# Minibinder variants against an archaeal methylated-DNA-[protein]-cysteine S-methyltransferase

Target methyltransferase sequence: MASPDAGIYAREFEFLDRYVQFGAAGEKIIQLSFPEQPAAESRTDHDLLDRIEAYLNNETDDFRDVDVGLTVSTERRSVFEAVREIPYGEEAGVDQLVRMAPVLDPNDDESRRIVREALADNPVPLVIPDHRVRDGPSGAPPAVEQKLRSIEGL

Starting minibinder: RDLRDMTREELKELFVELFKDDIEELGLSPEEGGRLFMSGFDDPGDENAHERMIRFLEKYMAPNQ

Folding the sequences together gives this model.
Amino acid sequence: MASPDAGIYAREFEFLDRYVQFGAAGEKIIQLSFPEQPAAESRTDHDLLDRIEAYLNNETDDFRDVDVGLTVSTERRSVFEAVREIPYGEEAGVDQLVRMAPVLDPNDDESRRIVREALADNPVPLVIPDHRVRDGPSGAPPAVEQKLRSIEGL
Amino acid sequence: RDLRDMTREELKELFVELFKDDIEELGLSPEEGGRLFMSGFDDPGDENAHERMIRFLEKYMAPNQ
């Protein structure tokens, strides 16, 4: 039997020309994406959607209290924790993220690849704000990434 | 086996197996957990979404690498 808290949630945001859609069990988020159409079973009544609406209307939100419900590798967790430390309206480079992630060796060329791969494979863009990384890929479509950066004056 | 040769259903089943403890902790059935995960990758407007899923899963399948 399905949990009453679990579901796919989505809302269209005209500024993005996309939906924001995520799978959630209560406040834990499994994945977040920006599809052109919502899942057929999607609901609209999750508090995170209201916060995203406010963020898209220029309210500062770092989403730091939002819990991601998937376990990731130690390396990716270290990268994502570093990305989540970048404040709203600020940016960091990939080399800077390598230094912020203590499990990575800044003298090892592999470290930059690990960071770039984690960013490209980010399961919850926006909540893990890869758009604040100046010279790395994003889990969001490029047009969405650009709009998130513009919201924050980046 | 190369994940790019797998069907959508096979990839969903792989996710459910890799993340079964997380799914149980969230109070979800395996079917619900798989469906929620796969919903993030059904986007015809994002040509990279399917590849992102495959790369995400490949990290959990690599033995000691």

All structures here were predicted, and every verdict on binding was computed from them rather than measured.

## Helix 2 and the far end of helix 3

In round 1, Ser39Gln in the binder's helix 2 was predicted to disfavor binding and was dropped. Ser39 had rested against target Ile8, with a backbone hydrogen bond to target Gln21 and another hydrogen bond to target Gln31. The mutant could not be placed reliably, perhaps because glutamine is too long for a spot this close to the target's strands.

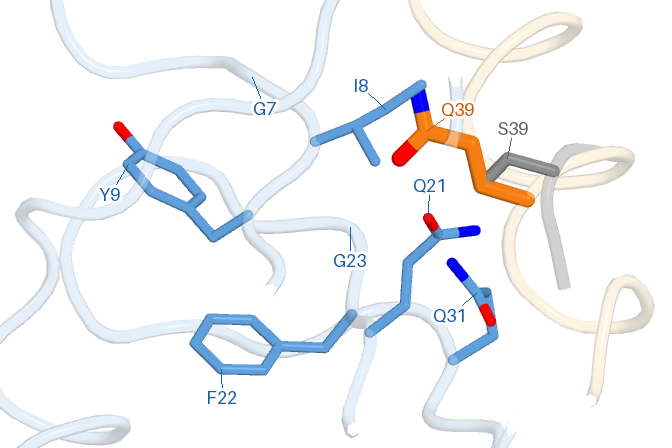
Ser39Gln overlaid on the earlier pose near target Ile8, Gln21 and Gln31, with the old side chain gray, the new one orange and target residues blue. Dashes in these pictures mark polar contacts in a single prediction; the description keeps to bonds found in a majority of the models.

With Leu36Ile/Pro63Glu in round 2, the binder ranked above the start in predicted binding and became the working design. Ile36 kept leucine's packing against target Gly7, Gly23 and Ile30, traded Ile8 for Ala6, and lacked the backbone bond to Gln31. Pro63 had no lasting partner, whereas Glu63 formed a salt bridge with target Arg76, despite lying near target Glu117. The pose also shifted, and neither mutation can be credited alone.

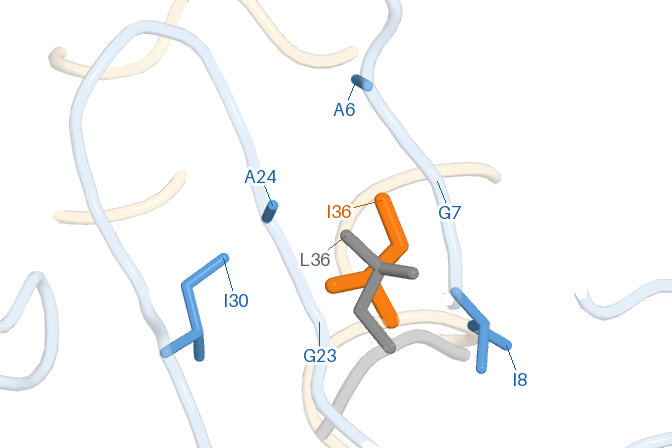
Leu36Ile among target Ala6, Gly7, Gly23 and Ile30.

Grafting Lys59Met onto the working design in round 3 greatly loosened its modelled grip, so lysine stayed. Lys59, on helix 3, had formed a salt bridge with target Asp121, and the mutant had no dependable pose. An uncharged, greasy side chain may be a poor match for this charged patch.

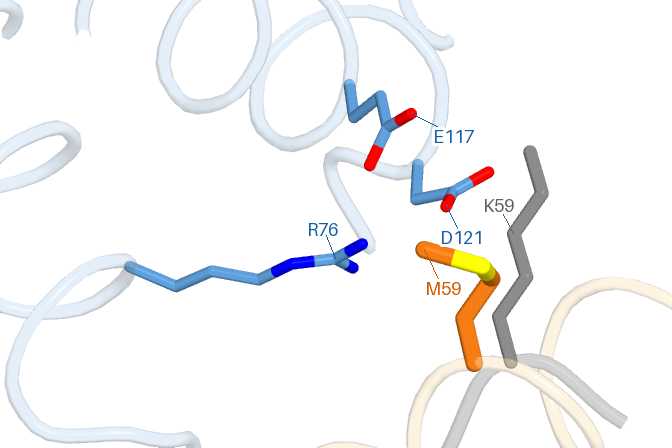
Lys59Met beside target Arg76, Glu117 and Asp121.

When Ser39Arg/Glu63Trp was made in round 4, predicted binding went down sharply, and the pair was discarded. No trustworthy complex emerged. Arginine may have crowded serine's spot against target Ile8, and tryptophan could not replace the salt bridge to target Arg76, but their effects were not separated.

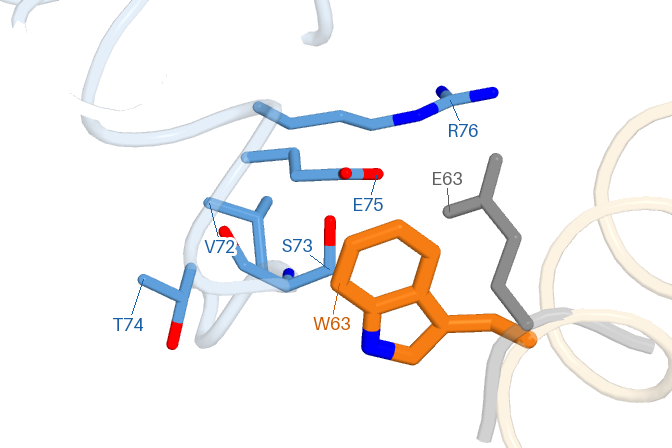
Glu63Trp overlaid on the earlier pose near target Ser73, Thr74, Glu75 and Arg76.

The binder with Arg35Val, in round 5, was a weaker predicted hit than the working design and was set aside. Both side chains at this helix 2 position only grazed target Ile8 and Glu41, so local contacts do not explain the drop. Elsewhere, binder Arg55 gained a salt bridge to target Asp121, while binder Gly40 lost a backbone hydrogen bond to target Ser33.

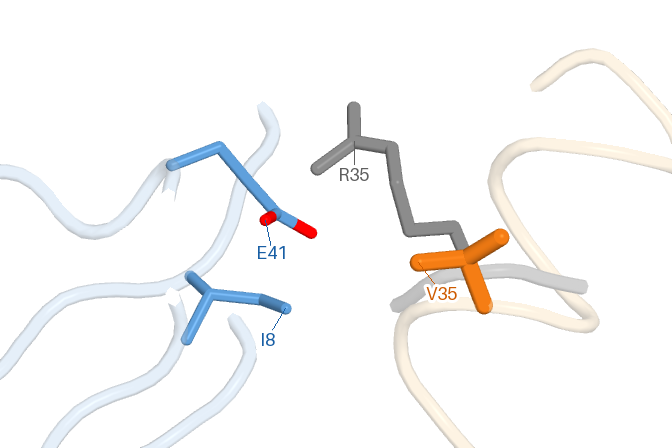
Arg35Val with target Ile8 and Glu41.

## The hydrophobic surface around target Ile30 and Leu70

In round 6, Leu28Tyr/Lys59Gln was computed to disfavor binding strongly and was not kept. Leu28, in a binder loop, had leaned on target Ala25, while Lys59 had paired with target Asp121. The mutant's position was uncertain, leaving both the added bulk and the lost charge as possible causes.

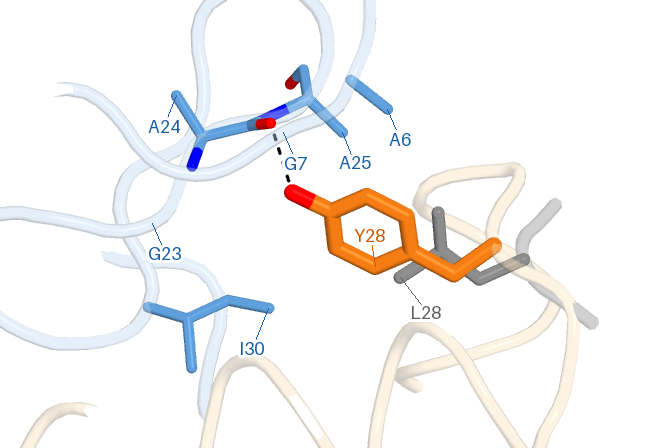
Leu28Tyr near target Ala6, Ala25 and Ile30.

With Phe19Asn/Arg35Leu in round 7, the binder ranked far below the working design in predicted binding, and the pair was dropped. Phe19, on helix 1, had packed against target Leu70, whereas Arg35 was peripheral. No reliable pose was found. Trading a large hydrophobic ring for a small amide plausibly hurt, though this round alone could not show that.

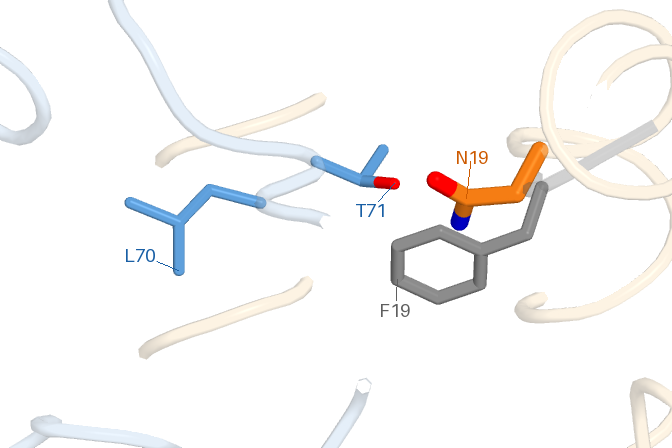
Phe19Asn beside target Leu70 and Thr71.

Adding Phe19Leu/Ile36Gln in round 8 loosened the predicted grip severely, so the working design stood. The variant found no convincing place on the target. Leucine offered less surface to target Leu70, and glutamine brought a polar group to where Ile36 had covered target Ala6, Gly7, Gly23 and Ile30. Either could have weakened the packing.

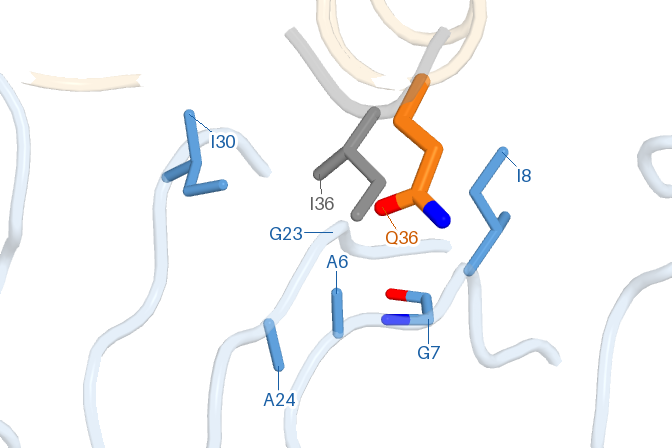
Ile36Gln among target Ala6, Gly7, Gly23 and Ile30.

On making Phe37His/Phe56Tyr in round 9, expected binding fell steeply, and both phenylalanines were retained. Binder Phe37 had packed against target Ile30 and Leu70 and made a backbone hydrogen bond to Gln31, while binder Phe56 only skimmed Gln31 and Leu70. More polar rings may suit this surface poorly, but there was no dependable mutant pose to check.

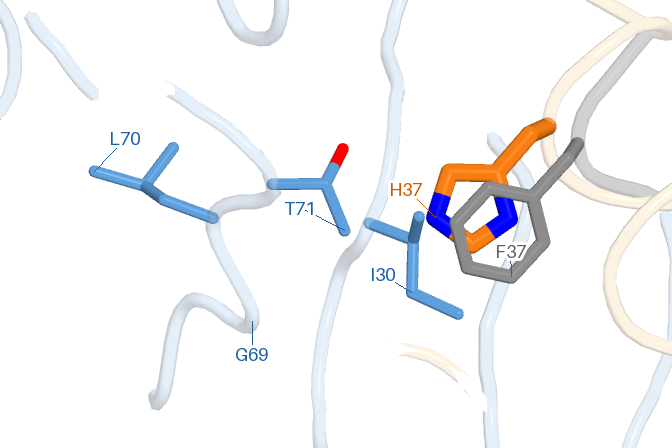
Phe37His near target Ile30, Leu70 and Thr71.

## Helix 3 opposite target Ser73 and Arg76

The binder with Lys59Asp, in round 10, was a stronger predicted hit and became the working design. Lysine's salt bridge to target Asp121 gave way to an aspartate salt bridge with target Arg76 and a hydrogen bond to target Ser73, although the like-charged Glu75 lay close. The pose shifted, and binder Arg55 took over the pairing with Asp121. The charge reversal probably helped because both Arg76 and Asp121 now had a suitable partner in this part of the helix.

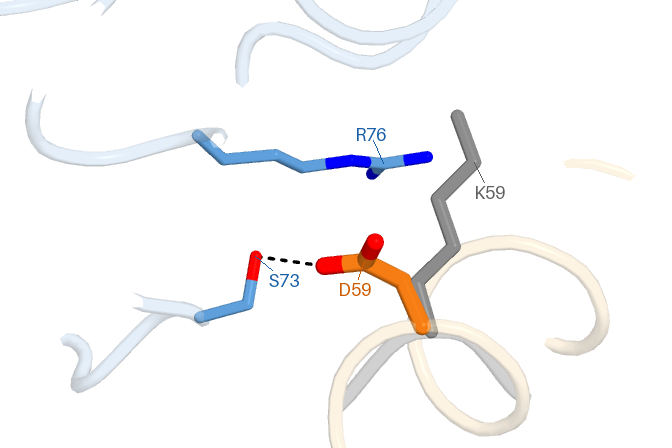
Lys59Asp with target Ser73 and Arg76, the earlier binder overlaid on the new pose.

In round 11, Asp59Ala was predicted to disfavor binding, and aspartate stayed. Alanine still touched target Arg76 but made neither the salt bridge nor the hydrogen bond to target Ser73. Here, those bonds seem to have been worth more than relief from the repulsion of target Glu75.

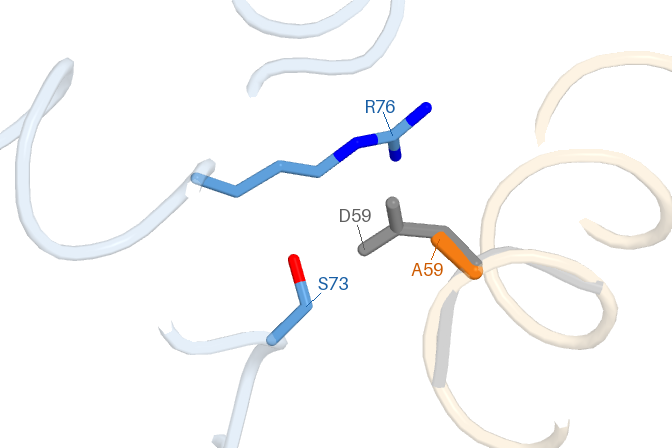
Asp59Ala facing target Ser73 and Arg76.

## The connecting loop and the flank of helix 2

With Leu28Pro in round 12, the binder ranked far below the working design in modelled binding, and leucine was kept. Leu28 had only brushed target Ala6 and Ala25, so lost contacts hardly explain why the mutant could not be placed reliably. Proline restricts the backbone and may have distorted the loop between helices 1 and 2.

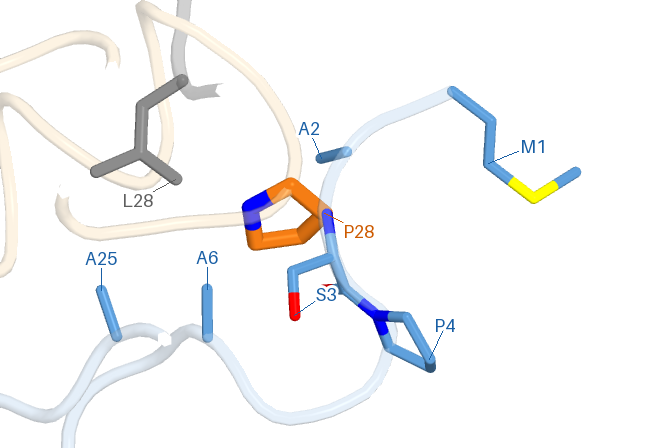
Leu28Pro overlaid on the earlier pose near target Ala6 and Ala25.

Grafting Arg35Leu onto the working design in round 13 improved its predicted grip, and the mutation was carried forward. Arginine had by then packed against target Ile8, which leucine scarcely reached. Elsewhere, binder Phe15 gained packing on target Leu70 and binder Leu26 on target Ile30, while some other contacts were lost. The benefit may have been indirect: leucine favors a helix more than the valine of round 5 does. It also suggests that Phe19Asn was the trouble in round 7, though the background differed.

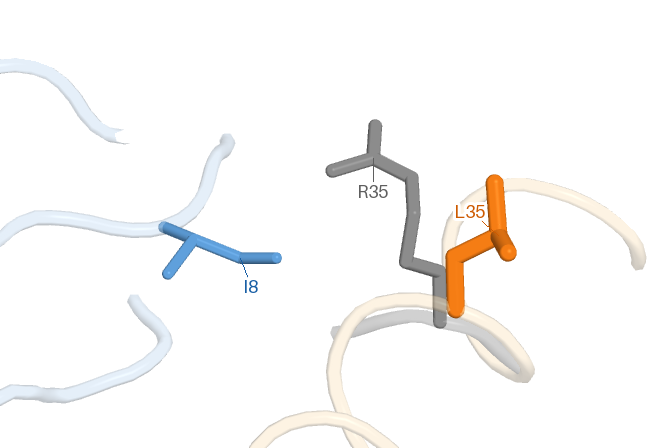
Arg35Leu beside target Ile8.

## The target's Thr71 loop and its surroundings

When Phe15Tyr/Phe56Ile was made in round 14, predicted binding went up, and both joined the working design. Phe15 had lain against target Leu70, whereas Tyr15 both packed against and hydrogen bonded to target Thr71, a fitting partner for a ring with a hydroxyl. Ile56 made only glancing contacts where Phe56 had pressed on target Leu70, Val72 and Pro123. Binder Phe19 meanwhile moved from Leu70 onto Thr71 and Val72. Neither mutation was tested alone.

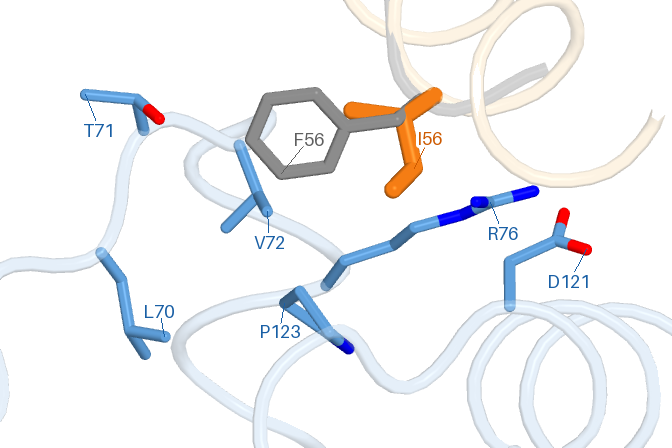
Phe56Ile among target Leu70, Thr71, Val72 and Pro123.

The binder with Ser39Ala/Asp59Ala, in round 15, was a comparable predicted hit and did not replace the working design. Ala39 kept the packing on target Ile8 and the backbone bond to Gln21, losing the bond to Gln31. Ala59 again gave up its polar contacts with target Ser73 and Arg76, while binder Ile36 gained contact with Ile8. Since Asp59Ala had hurt earlier, either Ala39 compensated or aspartate mattered less in this background.

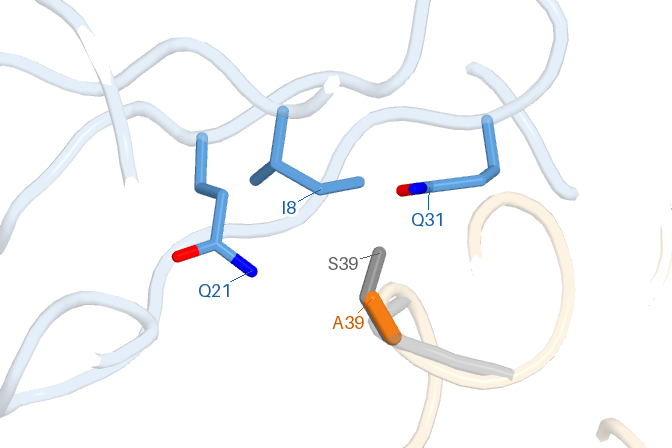
Ser39Ala with target Ile8, Gln21 and Gln31.

In round 16, Phe37Asn/Glu63Ile was computed to disfavor binding heavily and was discarded. Glu63 had been hydrogen bonding to target Thr74 and to the backbone of Thr74 and Glu75, at the start of a helix, where a carboxylate is often welcome. Isoleucine kept only the packing against target Ser73. Binder position 37 made light contact before and after, so the lost bonds are the more visible explanation, although losing the ring may also have mattered.

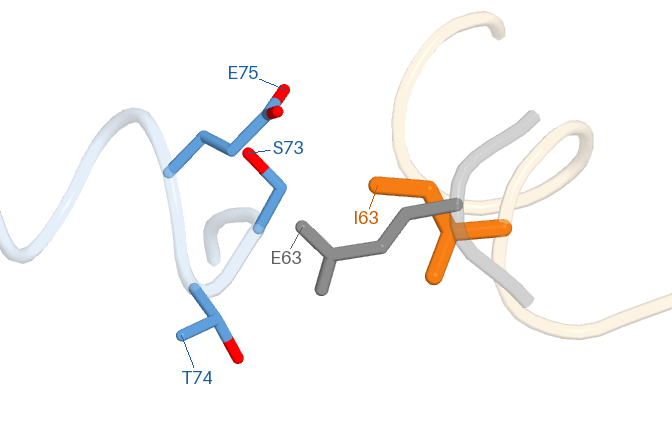
Glu63Ile next to target Ser73, Thr74 and Glu75.

## The target's strands and flanking loops

With Ser39Phe/Arg52Glu in round 17, the binder ranked far below the working design in predicted binding, and neither mutation was kept. Binder Arg52 had hydrogen bonded to the backbone of target Ala120 and Gly139 and lain against Asp121. No credible pose emerged for the mutant. Glutamate cannot donate those bonds and might repel Asp121, while phenylalanine probably overfilled serine's space by target Ile8.

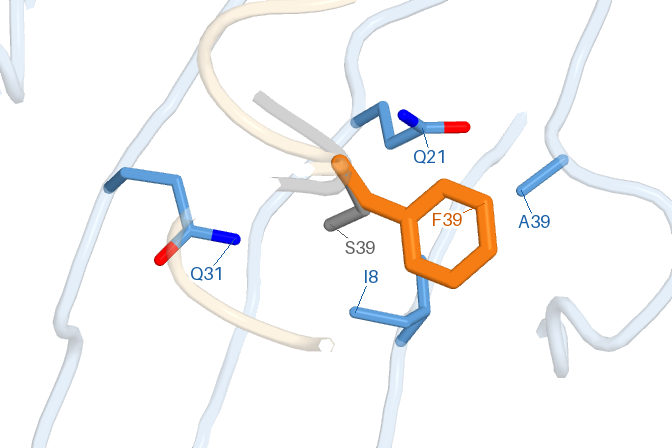
Ser39Phe overlaid on the earlier pose near target Ile8, Gln21 and Gln31.

Putting Phe19Leu alone onto the working design in round 18 greatly loosened its modelled grip, so phenylalanine stayed. The ring had covered target Thr71 and Val72, but leucine reached only Thr71, and binder Tyr15 lost both its packing and its hydrogen bond there. Hydrophobicity alone was apparently insufficient, and the ring may also help to position Tyr15.

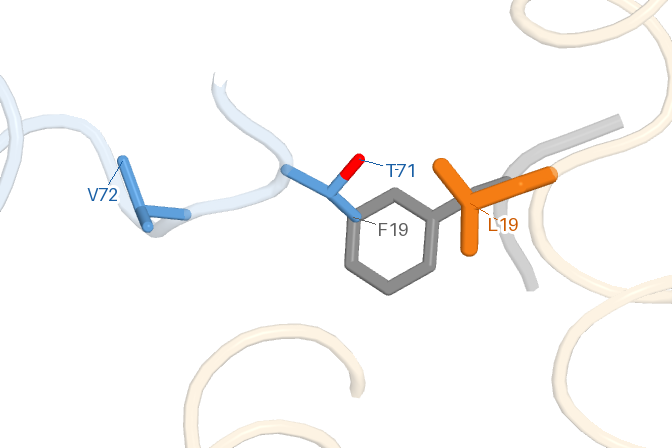
Phe19Leu against target Thr71 and Val72.

On making Leu28Phe/Phe37Gln in round 19, expected binding dropped sharply, and the pair was rejected. Phe28 added target Ala6, Ala24 and Ile30 to leucine's contact with Ala25, while Gln37, like Phe37, touched the target only lightly. Binder Ile36, however, lost its packing on target Ala6 and Gly23 and its backbone bond to Gln31. The new ring may have displaced Ile36, or removing Phe37 may have unsettled helix 2.

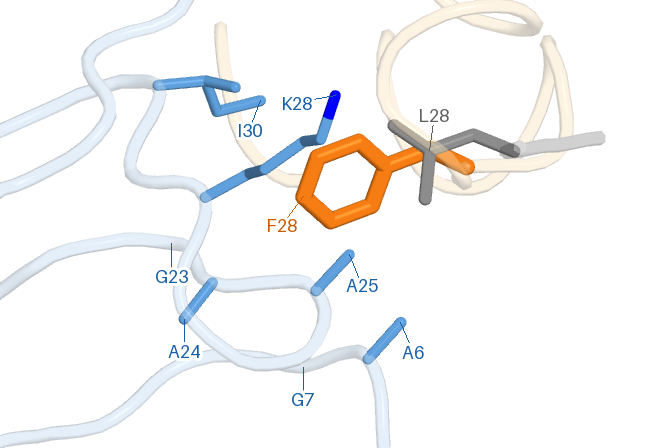
Leu28Phe among target Ala6, Ala24, Ala25 and Ile30.

## The whole interface

The best design overall was that of round 14, carrying Phe15Tyr/Arg35Leu/Leu36Ile/Phe56Ile/Lys59Asp/Pro63Glu. It ranked far above the start in predicted binding, with a confidently modelled interface.

Its sequence: RDLRDMTREELKELYVELFKDDIEELGLSPEEGGLIFMSGFDDPGDENAHERMIRILEDYMAENQ

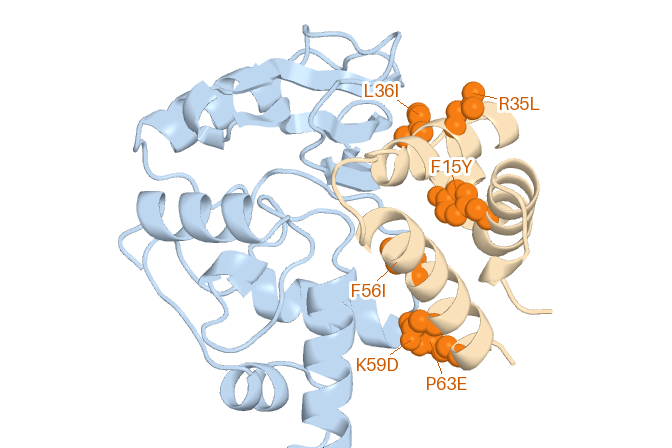
The final complex, with the target pale blue, the binder pale orange and side chains that differ from the start as orange spheres.

Against the target's strands, the predictions favored a hydrophobic side chain at binder position 36, with isoleucine covering the patch around target Gly7 and Ile30, and a small one at 39, serine or possibly alanine. Leucine was preferred at 35 despite little direct contact. Against target Thr71 and Val72, they favored binder Phe19, accompanied by Tyr15 and Ile56, which were tested only as a pair.

Along helix 3, they favored charges matched to the target: binder Arg52 and Arg55 toward target Asp121 and nearby backbone, then binder Asp59 and Glu63 toward the target stretch from Ser73 to Arg76.

The predictions argued against glutamine at binder position 39, leucine at 19, proline at 28, valine at 35 and methionine at 59. Arginine or phenylalanine at 39, aromatics at 28, polar residues at 36 or 37, an acid at 52 and hydrophobics at 63 also fared badly, though only in paired mutations, so those cautions are less certain.